# Mutating an antibody Fv against a SnoaL-like protein

The target is a SnoaL-like domain-containing protein from Gammaproteobacteria.

Target sequence: MLNVLFDNYIEAVIEKSPSKLASLFCDDGILKLPFRTGRPIIEGNSNILEHYLASFGQAPLVFVSIEDVEIYDTADCDTFIIEYRLNGKTLPEKRGFYCLYINVFKVKNGKIKELHDYEDVLNRELILLNN

Starting Fv, with VH and VL each numbered sequentially: VH: QVQLQQSGPELVKPGASVKISCKASGYSFIGRLVSWVKQRPGEGPEWIGRIHLGEGDASSTGKFKDKATLTADKSSNTAYIHLSSLTSEDSAVYFCARGHYLKGLDYWGQGTTLTVSS VL: DIQMTQSPASLSASVGEAVTITCRLSENINKKLAWYQQKQGKSPQLLVYRASKLEEGVPSRFSGSGSGTQFSLKINSLQPEDFGTYYCQHYKSYPWTFGGGTKLEIK

Structure prediction before any mutation:
């Protein structure tokens, strides 16, 4: 169950598909980006979709694969912590890079009720500056 | 549903080269890895390496570094293994399999028998 | 490279019995271990992943367990279709490696 949800999440990220990604959230889903400037909290499926439409359209990079995945169960049976590495390439130069992530997933009825997306923002900024 | 269809059996002479194909269908392989596995008669499987179907990035073990070259064609969702300077030690069944970060090798091709015989 | 030791190398058992196959590794693999069944002349088929999770369609008489460096596959109430060769495999880091296999023969 979590495996399928996370597989679909990563597929949508790699495909750069905001609609597919947002569809994985509950209607009243919550996306938190604690390491981004301003520590945004995005509430509601339509606002989450708008966020992904904006963010996927601007970065001159693509993700191509995932590795180093670690899944941790918690005392709350609906809360999971996942560490992983996304490998990618810059555009247009296609230089290889990677970013590290920790996600906290709170799941309800097979959908994301709440996602805390901890992204390696410092490394991402360094990659973008060198581009 | 995911399917991996491999090319047919090969009978070749020592010193030749061969190219084995693995066509993936069903799910998107964008962002997924295809592994190649060698299995000699009566022996266990041996992982050769993997390739990313979308970007063509490949790596293989040191043992196979000079023996096997992995390539991919994104437009046809096909992975290839090119085996060179063949000897009788290369006679085996070669499998392709989908690498899944949570499951290991969750879908396997039917295998391609390579026989190197003078 | 992560070394794997699978035991026993061969095993004979009767229909209805239970068997246990073990796999030991040279380092902690964080439960990134799979078990495969291979019938003569066929491709391996995934049975268990993440040490203890059954792949879809695998009978519940199969179970995986273990953590750290030691893992087991148990088959309860053996059926005639369960004979064949079983392999463990880690996917913690490249290169991925397989155990030496356990040939299960029905008496």
């Amino acid at each position: 169950m979590l495996n399928v949800l996370f597989d679909n999440y990563i597929e949508a990220v790699i495909e750069k598909s905001p609609s597919k990604l947002a569809s994985l959230f509950c209607d009243d889903g919550i996306l938190k980006l604690p390491f981004r400037t301003g520590r945004p909290i995005i509430e509601g499926n339509s606002n989450i979709l708008e966020h992904y439409l904006a963010s996927f359209g601007q970065a001159p990079l693509v993700f191509v694969s995932i590795e180093d995945v670690e899944i941790y169960d918690t005392a709350d049976c609906d809360t999971f912590i996942i560490e992983y590495r996304l490998n990618g390439k810059t555009l247009p130069e296609k230089r290889g890079f990677y970013c590290l992530y920790i996600n906290v997933f709170k799941v309800k009825n097979g959908k994301i009720k709440e996602l805390h997306d901890y992204e390696d923002v410092l490394n991402r900024e360094l990659i973008l500056l060198n581009n | 549903q995911v399917q991996l269809q491999q090319s047919g059996p090969e009978l070749v002479k020592p010193g030749a080269s061969v190219k084995i194909s693995c066509k993936a269908s069903g799910y998107s392989f964008i962002g997924r890895l295809v592994s190649w596995v060698k299995q000699r008669p009566g022996e266990g499987p041996e992982w050769i390496g993997r390739i990313h179907l979308g970007e063509g990035d490949a790596s293989s073990t040191g043992k196979f570094k000079d023996k096997a070259t992995l390539t991919a064609d994104k437009s046809s969702n096909t992975a290839y293994i090119h085996l060179s300077s063949l000897t009788s030690e290369d006679s085996a069944v070669y499998f392709c399999a989908r690498g899944h970060y949570l499951k290991g090798l969750d879908y396997w091709g039917q295998g391609t028998t390579l026989t190197v015989s003078s | 490279d992560i070394q794997m030791t699978q035991s026993p190398a061969s095993l004979s058992a009767s229909v209805g019995e239970a068997v246990t196959i073990t796999c030991r590794l040279s380092e902690n693999i964080n439960k990134k271990l799979a078990w495969y069944q291979q019938k003569q002349g066929k491709s391996p088929q995934l049975l268990v992943y993440r040490a203890s999770k059954l792949e879809e369609g695998v009978p519940s008489r199969f179970s995986g367990s273990g953590s750290g460096t030691q893992f087991s596959l148990k088959i309860n109430s053996l059926q005639p279709e369960d004979f064949g060769t079983y392999y463990c495999q880690h996917y913690k880091s490249y290169p991925w490696t397989f155990g030496g296999g356990t040939k299960l023969e029905i008496k």

All structures and outcomes here are computed, so each verdict reflects a modelled interface and not a laboratory measurement.

Trial 1. The starting design, the first incumbent, receives VH G31L, H100K and L102H. VH G31 grazes target V64 and S65, while in CDR-H3, H100 grazes target D7 and L102 rests against target N3, V69 and I71. The variant ranks far lower. It cannot be placed reliably on the target, so there are no new contacts to explain the drop.

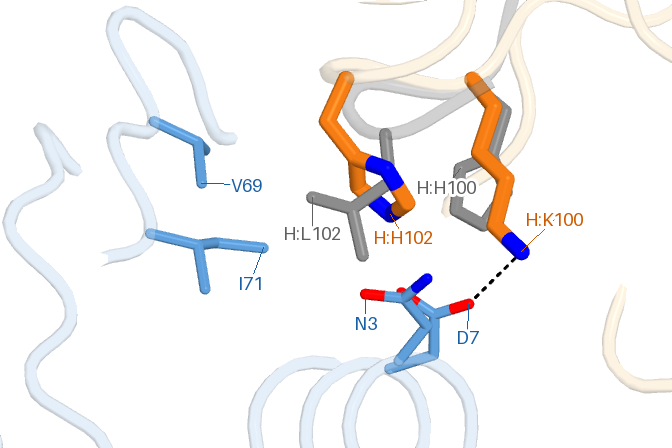
VH L102H and H100K near target N3, D7, V69 and I71, with old side chains gray, new ones orange and target residues blue. Each close-up shows one of several predicted models, with close polar atoms joined by dashes; the text counts only contacts that most of the models share.

Trial 2. VH R32T replaces a salt bridge partner of target E11. VH Y101D replaces a tyrosine that lies against target F6, I66 and V69 and hydrogen-bonds to D7. The predicted effect is strongly negative, with no dependable binding geometry. A carboxylate probably suits neither this hydrophobic patch nor the acidic D7, though the missing arginine may also matter.

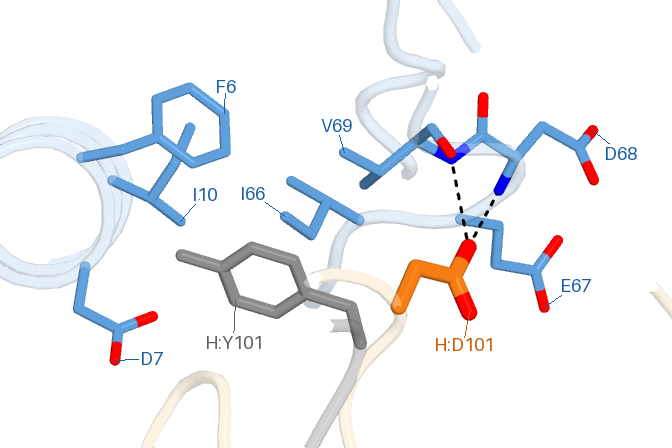
VH Y101D amid target F6, D7, I10, I66, E67, D68 and V69.

Trial 3. VH G31F, R32K and L102Y alter the glycine near target V64 and S65, the arginine paired with target E11, and the leucine against target N3, V69 and I71. The ranking is essentially unchanged, and the incumbent stays. VH Y102 keeps the leucine's contacts and adds hydrogen bonds to target D7 and the N3 backbone. However, VH K32 finds no steady partner and F31 only brushes target D7, so gains and losses may cancel.

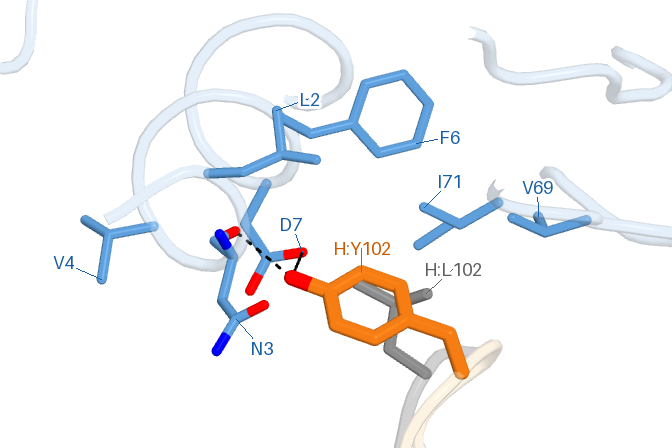
VH L102Y with target L2, N3, V4, F6, D7, V69 and I71.

Trial 4. VH L102P is combined with VL R50K in CDR-L2. Both original residues touch target I71, and the leucine also meets N3 and V69. This pair ranks far below the incumbent and yields no trustworthy complex. Proline could distort CDR-H3, but its effect cannot be separated from the lysine's.

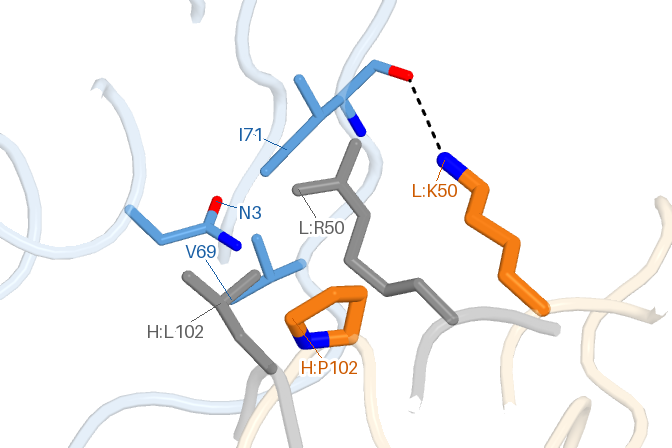
VH L102P and VL R50K beside target N3, V69 and I71.

Trial 5. VH L102T accompanies VL R50K, changing the same two neighbors of target I71. The mutations are predicted to weaken binding greatly, and the placement is again uncertain. Proline is therefore not needed for such a drop. The shared lysine, the loss of leucine's bulk, or both could be responsible.

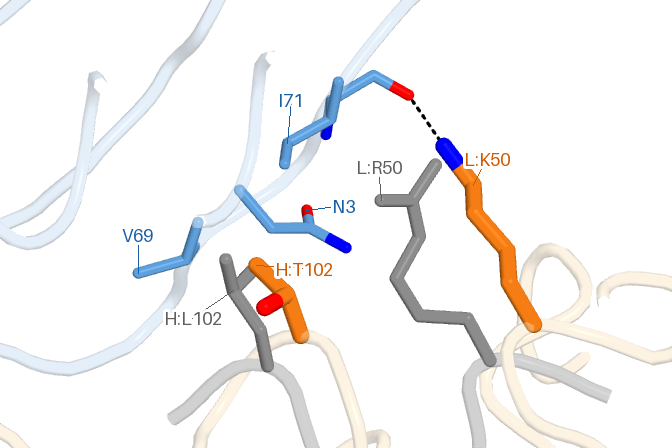
VH L102T and VL R50K beside target N3, V69 and I71.

Trial 6. CDR-H1 takes VH F29S, I30T and L33Y. Of the old residues, only I30 reaches the target with any consistency, lightly touching E11 and I14. The variant ranks higher and becomes the incumbent. VH S29 meets target I14 and hydrogen-bonds to E15, VH T30 lies against target D7, I10 and E11 with a hydrogen bond to D7, and VH Y33 rests on target S65. Small hydroxyl side chains appear to suit this acidic helix, although credit belongs to the three mutations together. The gain comes despite VH L102 losing target I71 and VL Y49 losing its hydrogen bond to target N3.

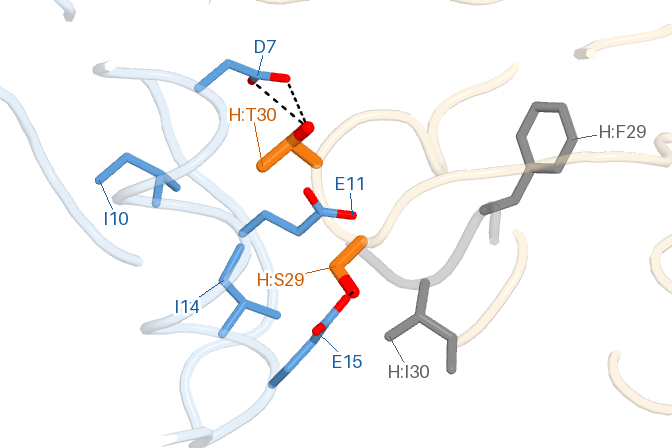
VH I30T and F29S with target D7, I10, E11, I14 and E15, the old binder overlaid on the new pose.

Trial 7. The mutations are VH Y33I, VH Y101F and VL N30D. In the incumbent, these residues respectively touch target S65, cover the F6 patch while hydrogen-bonding to D7, and hydrogen-bond to E70. The predicted effect is large and negative. VH I33 loses its contact, VH F101 keeps the packing but lacks the hydroxyl for target D7, and VL D30 puts a negative charge beside target E70. Any of these could outweigh a new salt bridge from VL K92 to target E70.

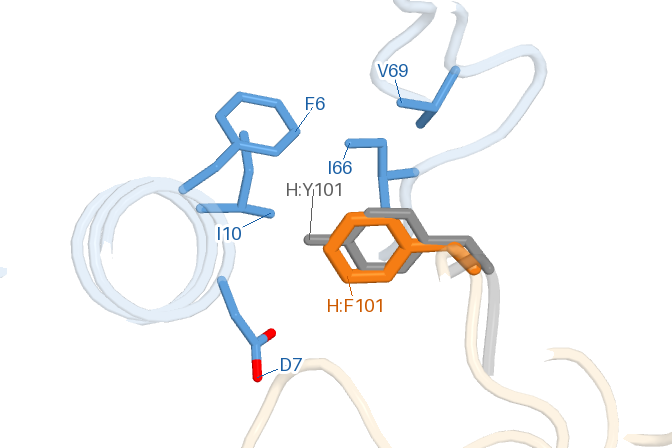
VH Y101F among target F6, D7, I10, I66 and V69.

Trial 8. VH S28T, Y33E and L102N replace a serine grazing target E11, the tyrosine on target S65, and a leucine now touching only target N3. The design ranks lower. VH T28 makes fuller contact with target E11 and VH N102 hydrogen-bonds to target N3, but VH E33 has no steady partner. The new contacts may not repay the loss of two larger, less polar side chains.

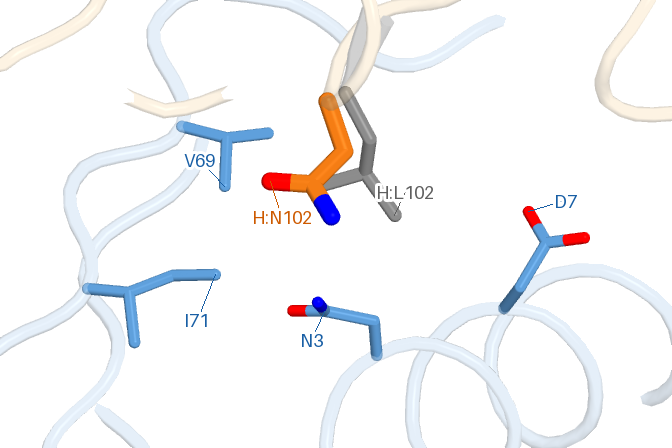
VH L102N near target N3, D7, V69 and I71.

Trial 9. VL K32H changes a CDR-L1 lysine that forms a salt bridge with target E70 and a hydrogen bond to the V69 backbone. VL Y49F changes a framework tyrosine that just reaches target N3. Together they are predicted to strengthen binding, and both are carried forward. VL H32 keeps the backbone bond and hydrogen-bonds to target E70, while VL F49 settles against target N3. VL K92 now supplies a salt bridge to target E70, perhaps making the original lysine dispensable, and VH H52 gains packing with target V64.

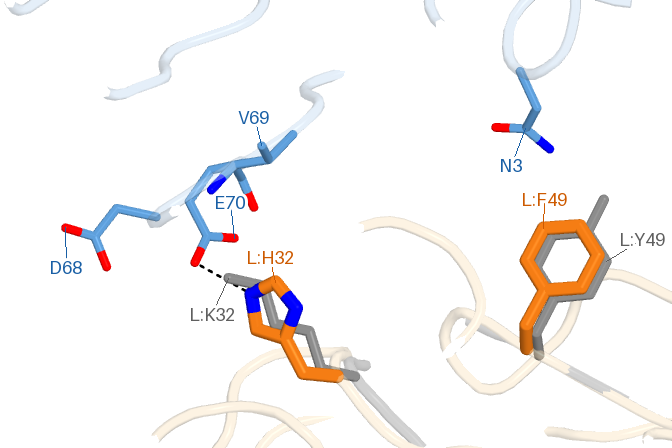
VL K32H and Y49F with target N3, D68, V69 and E70.

Trial 10. The single mutation VL R50Y replaces an arginine that hydrogen-bonds to target N3 and leans on I71. The predicted effect is positive, giving a new incumbent. The tyrosine lies against target I71 and hydrogen-bonds to both its backbone and E70. VH L102 also regains target I71, though VL H32 gives up its bond to target E70. A ring with a hydroxyl probably fits this strand because it can serve both hydrophobic and polar neighbors.

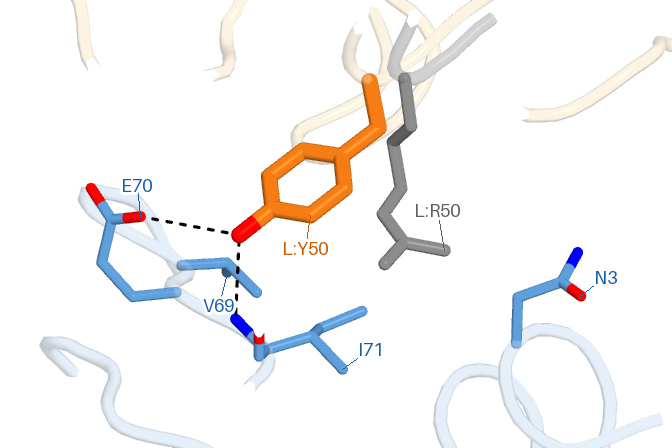
VL R50Y beside target N3, V69, E70 and I71.

Trial 11. VH S29W, VH E55G and VL Y50V replace, in order, the serine bonded to target E15, a CDR-H2 glutamate that touches target V64 and pairs with K89, and the tyrosine on target E70 and I71. The ranking falls sharply. Neither VH W29 nor VL V50 holds a contact, and VH G55 scarcely reaches target K89. The Fv shifts, and new links from VH Y27 and R32 to target E11 and D7 apparently cannot make up for losses at three separate sites.

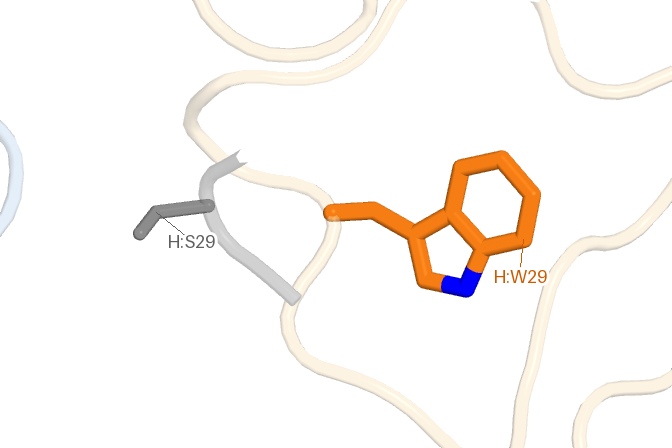
VH S29W, the old binder overlaid on the new pose, with no target residue near enough to draw.

Trial 12. VH S29A and T30I remove the hydroxyls that bond to target E15 and D7, while VL Y50R restores arginine at the position facing target E70 and I71. Binding is predicted to weaken greatly. VH A29 and I30 still touch the helix but form no hydrogen bonds, suggesting that packing alone is insufficient there. The arginine, which returns to target N3 and I71, probably shares the blame, since it ranked below tyrosine in trial 10.

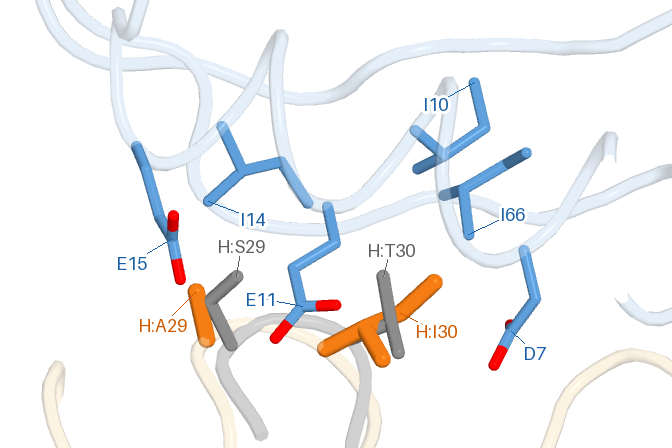
VH T30I and S29A along target D7, I10, E11, I14, E15 and I66.

Trial 13. VH Y33S and VL F49L replace the rings resting on target S65 and N3, respectively. The result ranks far lower. The serine has no lasting contact and the leucine only skims target N3. VH S29 and T30 also lose their hydrogen bonds to the helix, although VH S28 picks up target E15. The rings may help seat the Fv as well as provide contacts of their own.

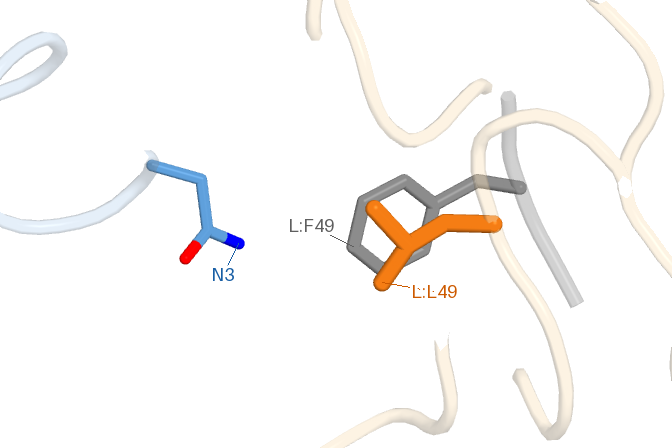
VL F49L next to target N3.

Trial 14. VH L102S and VL Y50V change two residues touching target I71, the tyrosine also bonding to E70. VL Y94L changes a CDR-L3 residue with no steady target contact. The predicted effect is strongly negative. None of the replacements engages the target consistently, and the likeliest cost is that the shorter side chains leave target I71 uncovered.

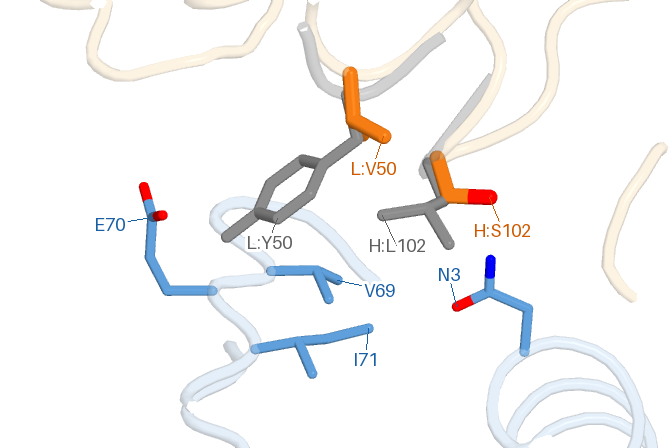
VL Y50V and VH L102S near target N3, V69, E70 and I71.

Trial 15. VH D57R reverses the charge of a residue paired with target K89, and VH Y101W enlarges the ring that contacts target F6, D7, I66 and V69. This variant ranks far below the incumbent. Tryptophan preserves those contacts, including the hydrogen bond, whereas arginine places a positive charge near target K89. VH E55 loses its packing there, and VH S29 loses target E15. Repulsion is a plausible cause, though the larger ring may contribute.

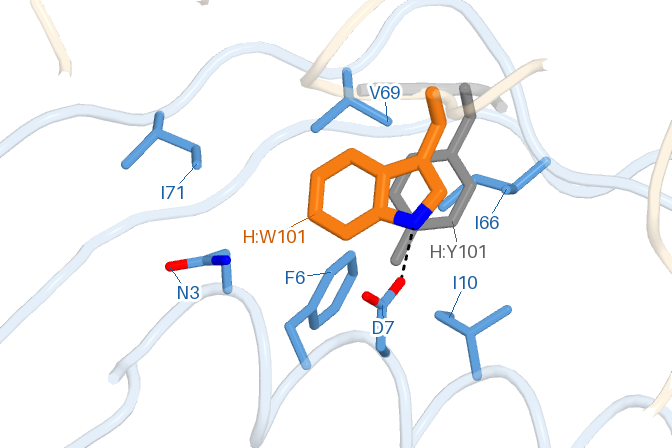
VH Y101W among target N3, F6, D7, I10, I66, V69 and I71.

Trial 16. VL H32F alone replaces the histidine that hydrogen-bonds to the backbone of target V69. It is predicted to weaken binding substantially. Phenylalanine touches target D68 and V69 but cannot make that bond, and neighboring VL N30 and Y50 lose contacts with target E70 and I71. Since lysine and histidine both make the bond, this position seems to need a hydrogen-bond donor.

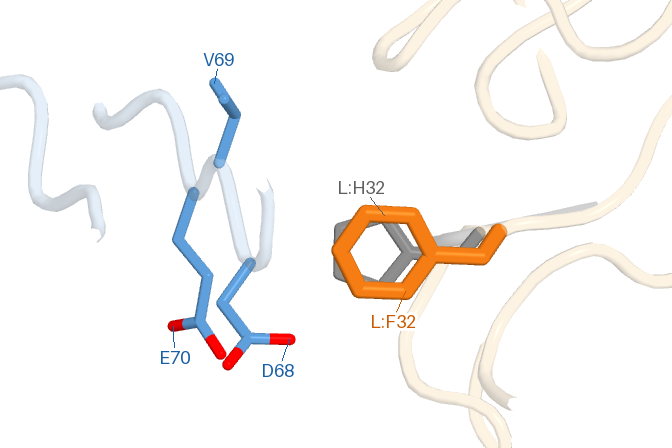
VL H32F beside target D68, V69 and E70.

The best design is the one from trial 10, carrying VH F29S, I30T and L33Y with VL K32H, Y49F and R50Y. It ranks far above the start, and its interface is predicted with confidence.

Final sequence: VH: QVQLQQSGPELVKPGASVKISCKASGYSSTGRYVSWVKQRPGEGPEWIGRIHLGEGDASSTGKFKDKATLTADKSSNTAYIHLSSLTSEDSAVYFCARGHYLKGLDYWGQGTTLTVSS VL: DIQMTQSPASLSASVGEAVTITCRLSENINKHLAWYQQKQGKSPQLLVFYASKLEEGVPSRFSGSGSGTQFSLKINSLQPEDFGTYYCQHYKSYPWTFGGGTKLEIK

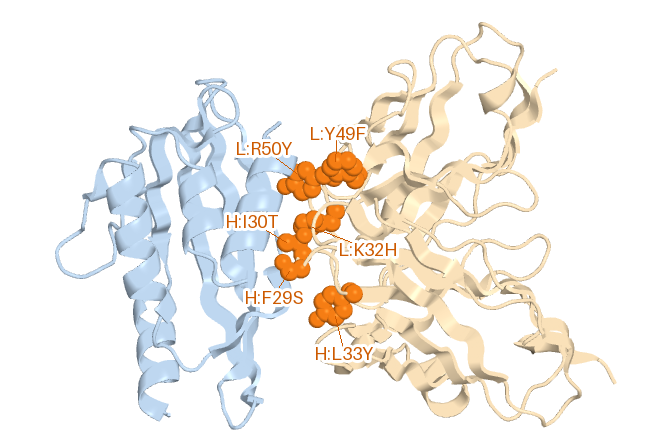
The whole final complex, with the target pale blue, the binder pale orange and side chains that differ from the start shown as orange spheres.

The predictions favor a binder that combines aromatic packing with well-placed hydrogen bonds. The clearest evidence, from single mutations, supports tyrosine at VL 50 against target E70 and I71, and a donor such as histidine at VL 32 for the target V69 backbone.

The remaining preferences are inferred from combined mutations. On the target's acidic helix, they point to small hydroxyl residues at VH 29 and 30, facing E15 and D7. Tyrosine at VH 101 covers target F6, I66 and V69 while bonding to D7, and a bulky residue at VH 102, leucine or possibly tyrosine, covers target I71. Rings at VH 33 and VL 49 suit target S65 and N3. Acidic VH 55 and 57 complement target K89, while VL N30 and K92 complement target E70.

The modelled results argue against placing like charges beside target D7, E70 or K89, shrinking the side chains around target I71, or trading hydrogen-bond donors for purely hydrophobic groups.